# Substitutions in a minibinder against SepF

The target was the cell division protein SepF.

Target sequence: MAIKDFVGKMKGNEDEYMELEGEEAQVDKRMLVEVERLDNYADSDRLQRKVREGNILLVKIRDLKAKDMEELKRSVEKLRKTCLAINGDIAGLGEDWLVLTPSTAMVHREQAS

Starting binder sequence: SEEEPKKIDVGPLHFEMLTPEERQAFLNDIMEGVAKSGTEMEAAEAVRKAKRKAEKAVREARQQ

Predicted structure:
């Protein structure tokens, strides 16, 4: 009876996943990165829900920005408040995109000038 | 229809199991690639590229 028999069989090389021990009621919830659009104010409700679900959102704002800057500003302000309330973050990416992150994926786009 | 090519599953990375450094590098790559994207397809490709890079880096770090 050798202790080594127990050690040598755990390759753990099934698709390089190394977190196979979540038996403690820890759901194996996987994070999604979603490419989304903000075309009108109502879209912000869906985006809020998705970021609260733990997903990273990359949100195209170019079309709304060109069409109605005030509606864009209102939408972004609402999303910003939501992200702050859940300890997540929101930041601009270039001229045409936003990134929204849940608390588990904090993004530091704090630009340093 | 029901095809959502805009959802990229980063499941193999298991983001919560990454080190802070690995997590930051992955997010930085996504942000850099998406900032230069003009379409949703380009942004999705940038995310997939960042995902593959992160997966390779994690695999290599564990084999060392």
């Amino acid at each position: 009876m050798a202790i080594k028999d127990f050690v040598g069989k755990m390759k753990g090389n099934e698709d390089e996943y190394m977190e196979l021990e979540g038996e403690e009621a820890q759901v194996d919830k996987r994070m999604l990165v979603e490419v989304e659009r903000l075309d009108n104010y109502a879209d912000s409700d869906r985006l809020q829900r998705k970021v609260r679900e733990g997903n990273i959102l990359l949100v195209k704002i170019r079309d709304l920005k060109a069409k109605d800057m005030e509606e864009l500003k209102r939408s972004v302000e609402k999303l910003r408040k939501t992200c702050l309330a859940i300890n997540g973050d929101i930041a601009g990416l270039g001229e045409d995109w936003l990134v929204l992150t849940p608390s588990t994926a904090m993004v530091h786009r704090e630009q340093a000038s | 229809s029901e095809e959502e090519p805009k959802k990229i599953d980063v499941g193999p990375l298991h983001f919560e199991m990454l080190t802070p450094e690995e997590r930051q590098a992955f997010l930085n790559d996504i942000m850099e690639g998406v900032a230069k994207s003009g379409t949703e397809m380009e942004a999705a490709e940038a995310v997939r590229k960042a995902k593959r890079k992160a997966e390779k880096a994690v695999r290599e770090a564990r084999q060392q």

All structures and binding outcomes here were predicted by computation, and none was measured.

## Step 1: L27Q+R59I

L27Q+R59I was predicted to strengthen binding and was carried forward. In the binder's second helix, Leu27 had rested against target Ala105, which the polar Gln27 only grazed. Position 59, in the third helix, made no lasting contact either way. Elsewhere, binder Gly11 and His14 engaged target Met31, while binder Ile30 left target Leu58. These mixed changes did not clearly explain the gain.

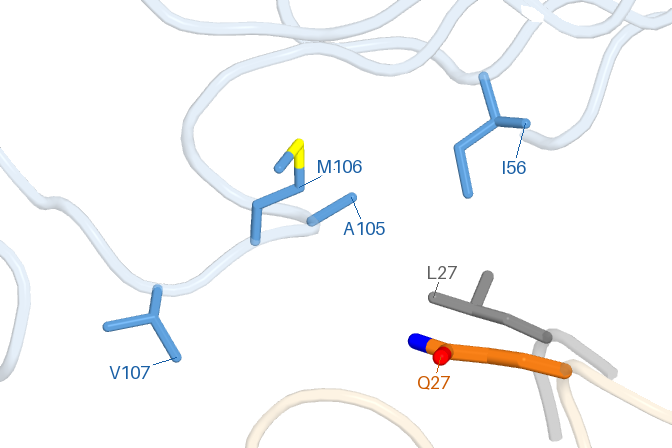
L27Q near target Ile56, Ala105 and Val107, with the old side chain gray, the new one orange and target residues blue. The close-ups each come from a single predicted structure, whose polar contacts are dashed; the description keeps to bonds found in a majority of the models.

## Step 2: D9E+A35W

D9E+A35W scored far below the best design so far. Asp9, on the binder's strand, had formed a salt bridge with target Arg30, and Ala35, in the second helix, had sat against target Leu93. The variant could not be placed reliably. Glutamate preserves the charge, whereas tryptophan adds considerable bulk, so crowding was a plausible but unproven cause.

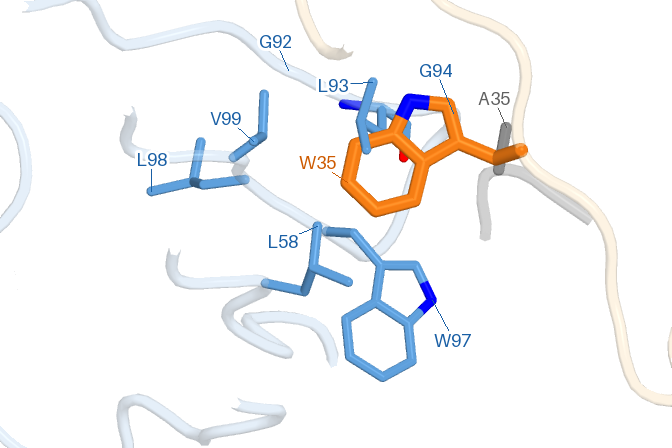
A35W overlaid on the earlier pose, near target Leu93, Trp97 and Val99.

## Step 3: I8L+V34A+V47S

I8L+V34A+V47S was expected to be a much weaker binder. Binder Ile8 had paired its backbone with target Val33, which binder Val47 also touched from the third helix. Binder Val34 had nestled among target Leu58, Leu93 and Trp97. No dependable binding mode emerged, perhaps because the smaller alanine and polar serine covered these hydrophobic surfaces poorly.

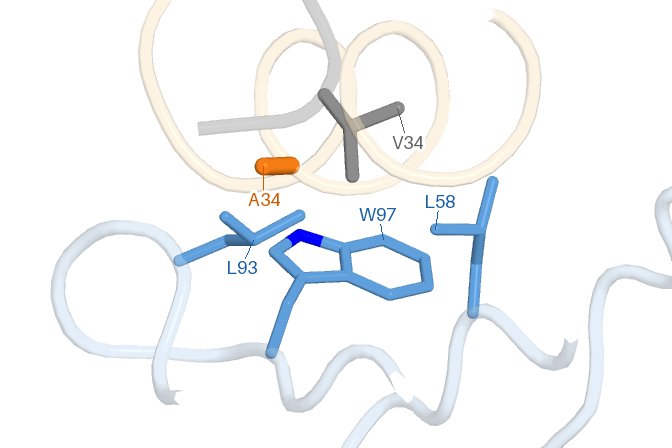
V34A overlaid on the earlier pose, beside target Leu58, Leu93 and Trp97.

## Step 4: V34F+S37Y

V34F+S37Y underperformed badly in silico. Binder Val34 and the nearby loop residue Ser37 had both lain against target Trp97 and hydrogen-bonded to it through the backbone. Two added aromatic rings may have overfilled this corner, although the modelled complex was too uncertain to show it.

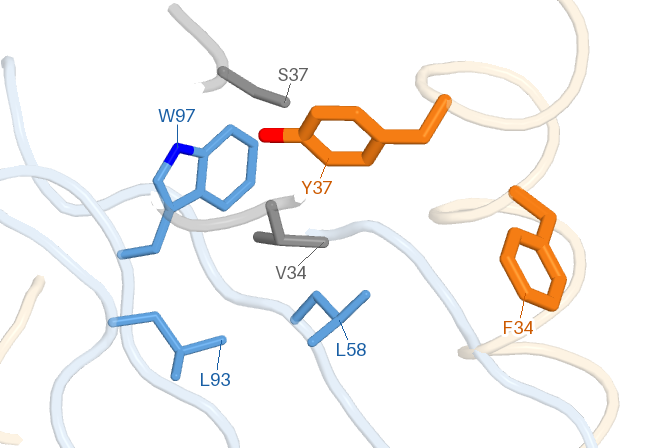
V34F+S37Y overlaid on the earlier pose, beside target Leu58, Leu93 and Trp97.

## Step 5: E40A+V47A

E40A+V47A was predicted to weaken binding greatly. From the binder's third helix, Glu40 had formed salt bridges with target Arg37 and Lys60, while Val47 covered target Val33. Alanine supplies no charge and less hydrophobic surface, and either loss could explain why no convincing complex emerged.

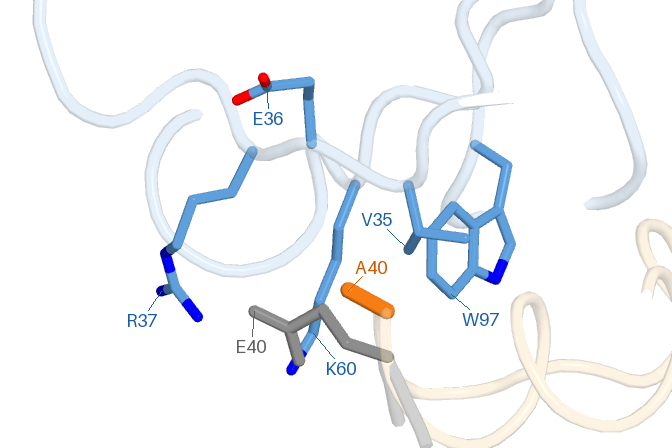
E40A overlaid on the earlier pose, near target Val35, Arg37 and Lys60.

## Step 6: K7R+H14W+E22L

K7R+H14W+E22L outperformed the best design so far in silico and replaced it. On the binder's strand, Lys7 had touched target Glu34 but lay near the like-charged target Lys50; Arg7 formed a salt bridge with Glu34. In the first helix, Trp14 retained histidine's contacts with target Met31 and Ala105 and its hydrogen bond to the backbone of target Thr104, and also reached target Val107. Tryptophan plausibly suited the site because it offers a broader ring while keeping an NH donor. Binder position 22 stayed off the interface, though no substitution's contribution was isolated.

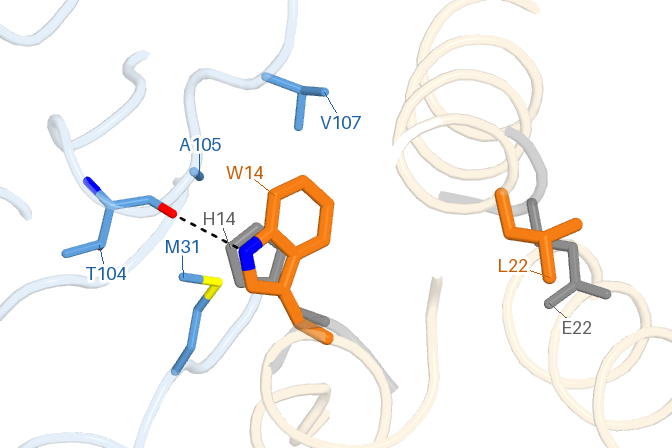
H14W and E22L, shown with target Met31, Thr104, Ala105 and Val107.

## Step 7: K6R+I8L+A44G

K6R+I8L+A44G scored far below the step 6 design. Binder Lys6 and Ile8 had made backbone hydrogen bonds with target Val35 and Val33, and these vanished as the binder shifted. Leucine favors strands less than the β-branched isoleucine does, and glycine at position 44 may have loosened the third helix.

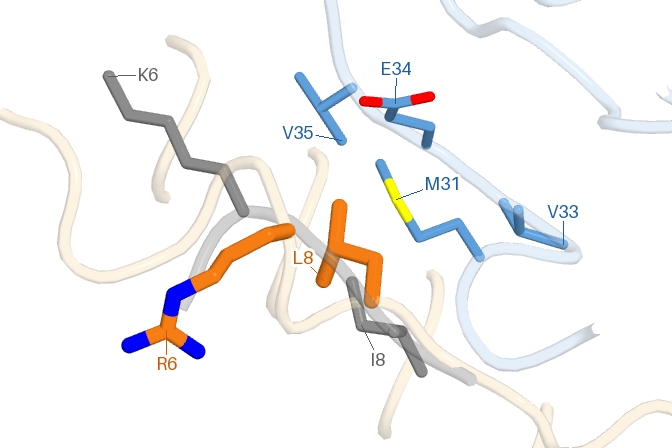
K6R and I8L near target Val33 and Val35, with the old binder overlaid on the new pose.

## Step 8: K6A+D9E

Much weaker binding was predicted for K6A+D9E. In a shifted binder, Ala6 lost the backbone pairing with target Val35, and Glu9 lacked aspartate's salt bridge with target Arg30. Binder Gly11 and Trp14 also left target Met31. Conserving the charge at position 9 had not preserved its interaction in this combination.

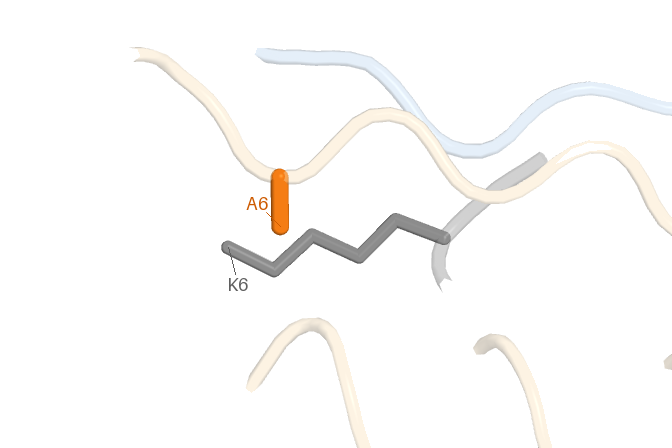
K6A, with the old binder overlaid on the new pose.

## Step 9: W14Q+E40I+A44L

W14Q+E40I+A44L underperformed by a wide margin in silico. The binder gave up the ring that had covered target Met31, Ala105 and Val107, and the charge that had met target Arg37 and Lys60. Leucine also added bulk where binder Ala44 had skimmed target Val35. Any of these might have mattered, and the variant's placement was unreliable.

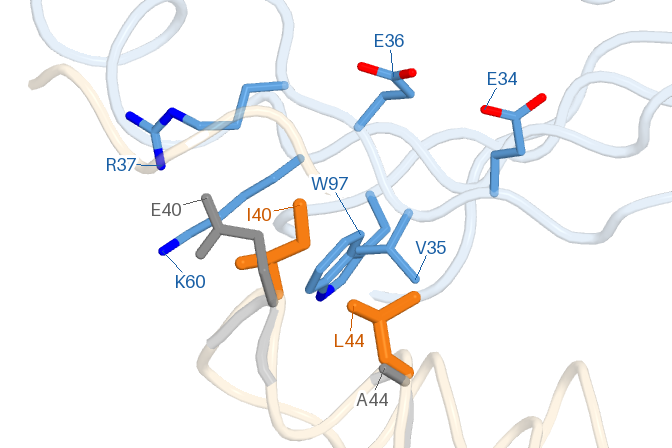
E40I and A44L overlaid on the earlier pose, near target Val35, Arg37 and Lys60.

## Step 10: K6A+I8T

K6A+I8T was expected to bind far more weakly. The binder moved, and neither new residue kept its predecessor's pairing with target Val35 or Val33. Binder Val10 also lost target Met31. Threonine is β-branched but polar, so branching alone was apparently insufficient, at least alongside Ala6.

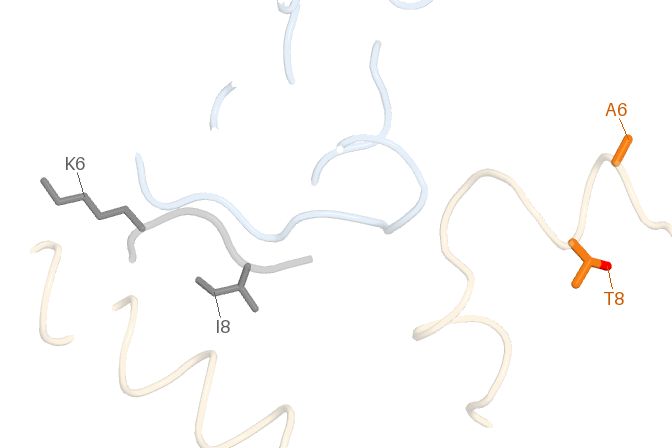
K6A+I8T, with the old binder overlaid on the new pose.

## Step 11: V10I+G11K+V47I

V10I+G11K+V47I scored below the best design so far. Binder Ile10 kept valine's contacts with target Met31 and Val33, and binder Ile47 additionally reached target Leu58. However, the binder shifted, and its Lys11 leaned on target Met31 without glycine's backbone hydrogen bond. The extra packing may not have compensated for that loss.

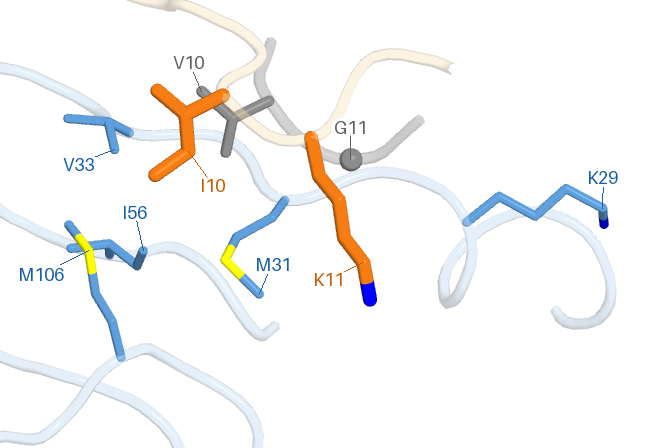
V10I and G11K near target Lys29, Met31 and Val33.

## Step 12: K6I+T39Y+E40W

K6I+T39Y+E40W was predicted to weaken binding sharply. Binder Thr39 had only brushed target Lys60 and Trp97, next to the salt bridges of binder Glu40. Large neutral rings probably suited this positively charged patch poorly, and replacing binder Lys6 may have disturbed pairing with target Val35. The new contacts could not be established.

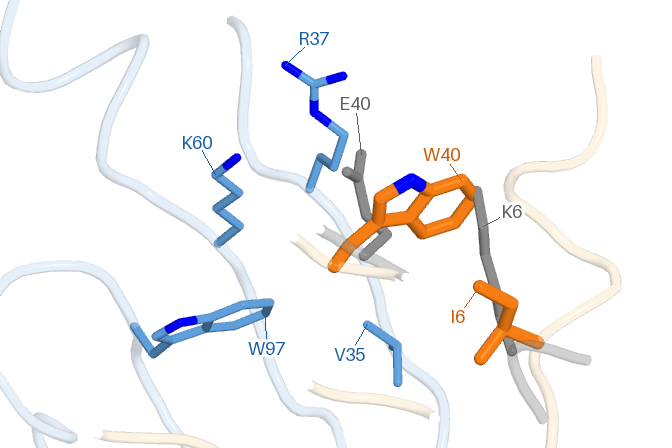
E40W and K6I near target Val35, Arg37, Lys60 and Trp97.

## Step 13: R7Y+E40R

R7Y+E40R scored far below the best design so far. Tyrosine removed the binder's charge opposite target Glu34, while Arg40 brought positive charge to the site facing target Arg37 and Lys60. Lost attraction and added repulsion were likely reasons that the variant found no clear placement.

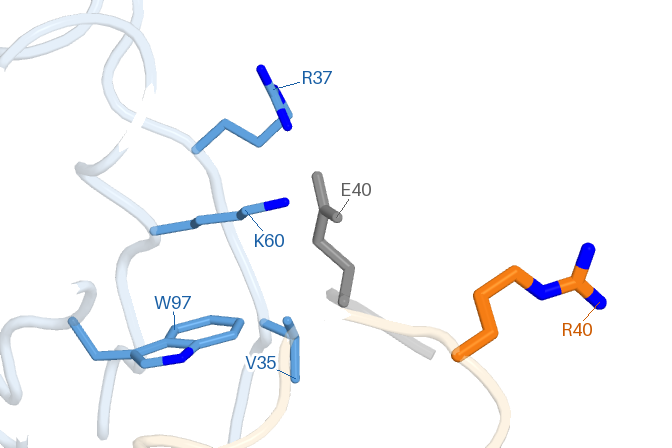
E40R overlaid on the earlier pose, near target Arg37 and Lys60.

## Step 14: I8S+Q27S

I8S+Q27S underperformed severely in silico. Binder Ile8 had paired with target Val33, and Gln27 by now hydrogen-bonded to the backbone of target Ala105. Serine might have destabilized the strand at the first site and fallen short at the second, but no trustworthy complex was available to confirm either.

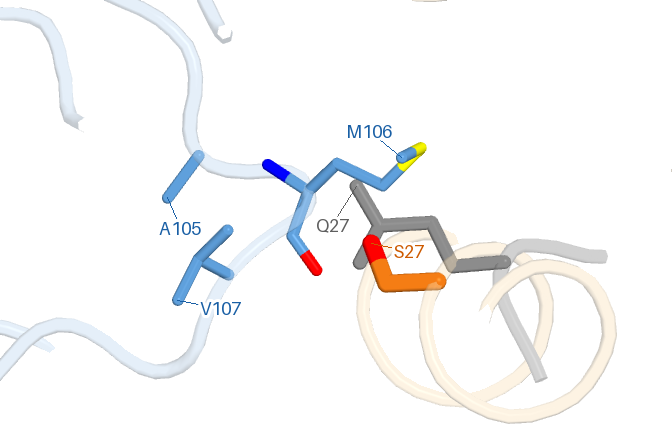
Q27S near target Ala105, Met106 and Val107.

## Step 15: R7N+F15Y+P20H

R7N+F15Y+P20H was expected to be a far weaker binder. Binder Asn7 still touched target Glu34 but could not form a salt bridge. Binder Phe15 had lain against target Lys29, Met31 and Thr104, whereas Tyr15 made only glancing contacts, possibly because its hydroxyl fitted poorly. His20 lost proline's faint contact with target Val107, and Trp14 left target Met31 as the binder shifted.

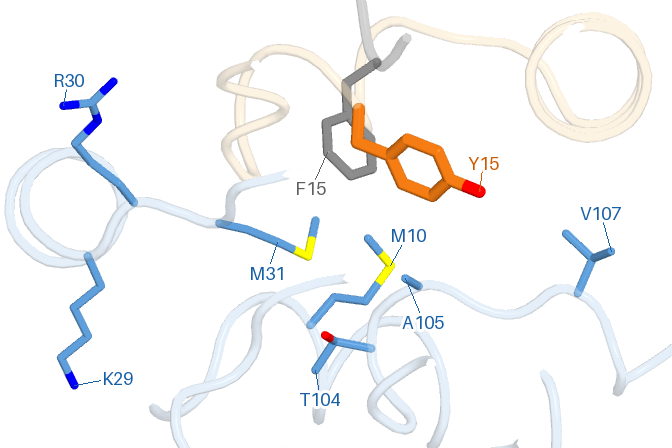
F15Y near target Lys29, Met31 and Thr104.

## Step 16: Q27L+I59R

Q27L+I59R was predicted to strengthen binding and was kept. Binder Leu27 traded the hydrogen bond to target Ala105 for light contact with that residue and target Ile56, while position 59 remained off the interface. Binder Ile30 regained target Leu58, and Glu40 lost its salt bridge with target Lys60. This exactly reversed step 1, yet both moves scored above their predecessors. The effect may have depended on the step 6 substitutions or reflected variability in the predictions.

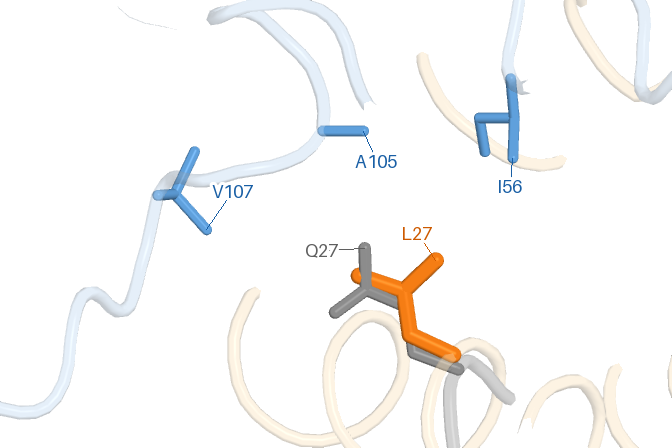
Q27L near target Ile56, Ala105 and Val107.

## Step 17: I30Y+V47I

I30Y+V47I scored far below the step 16 design. Binder Ile30 and Val47 had covered target Leu58 and Val33. The variant had no well-defined placement. Since Ile47 had permitted one in step 11, suspicion fell on the bulkier tyrosine, or on crowding between the two.

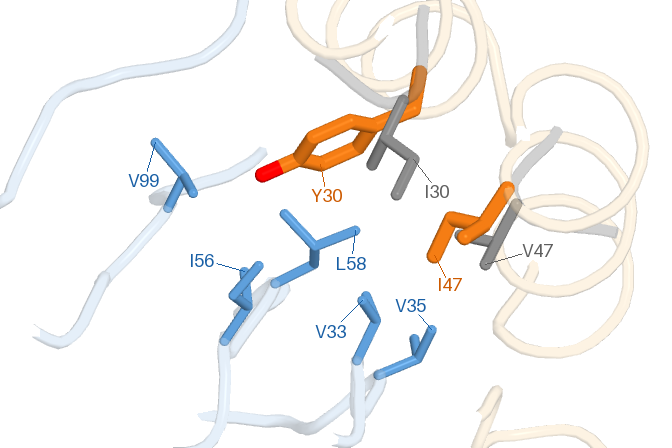
I30Y+V47I near target Val33, Ile56 and Leu58.

## Step 18: I8S+D9Y+V34K

A large loss of binding was predicted for I8S+D9Y+V34K. Binder Ile8 and Asp9 had lain along target Val33 and Leu32, and Val34 against target Leu58, Leu93 and Trp97. Burying lysine in that hydrophobic patch would probably be costly, but the strand changed too, and no credible complex resulted.

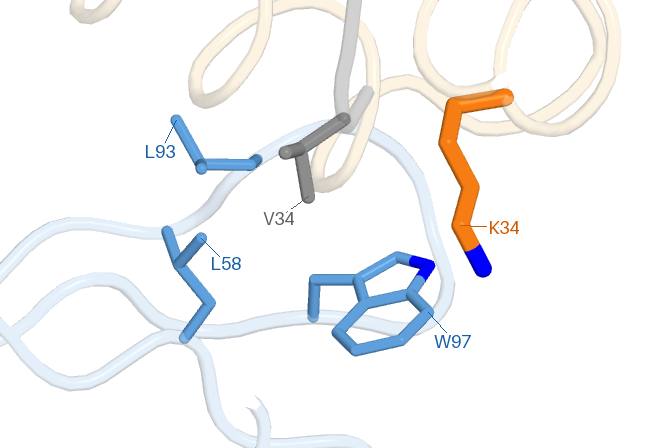
V34K overlaid on the earlier pose, beside target Leu58, Leu93 and Trp97.

## K7R+H14W+E22L and what SepF wants from a binder

The best design overall came from step 16 and differed from the start only by K7R+H14W+E22L. It scored far above the starting binder, with a confidently predicted interface.

Final binder sequence: SEEEPKRIDVGPLWFEMLTPELRQAFLNDIMEGVAKSGTEMEAAEAVRKAKRKAEKAVREARQQ

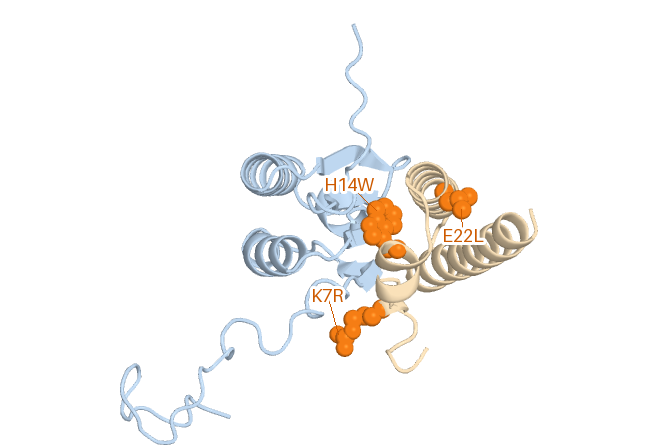
The final complex, with the target pale blue, the binder pale orange and side chains that differ from the start as orange spheres.

The predictions favored backbone pairing of binder Lys6, Ile8, Val10 and Gly11 with target Val35, Val33 and Met31. They also favored arginine at binder position 7 beside target Glu34, although that salt bridge did not persist in the final model. Next to this strand, the aromatic Trp14 and Phe15 covered target Met31 and Thr104, with tryptophan also donating a hydrogen bond.

Across target Val33, Leu58, Leu93 and Trp97, the preferred binder side chains were nonaromatic and hydrophobic: Ile30, Met31, Val34, Ala35 and Val47. Binder position 40 did best with a negative charge facing target Arg37, and every variant that replaced Glu40 scored far lower.

Because substitutions came in groups, these individual preferences remained inferences. Taken together, the predictions argued against disturbing the paired strand, removing or reversing the charge at position 40, and introducing cavities, charges or bulky rings around Val34.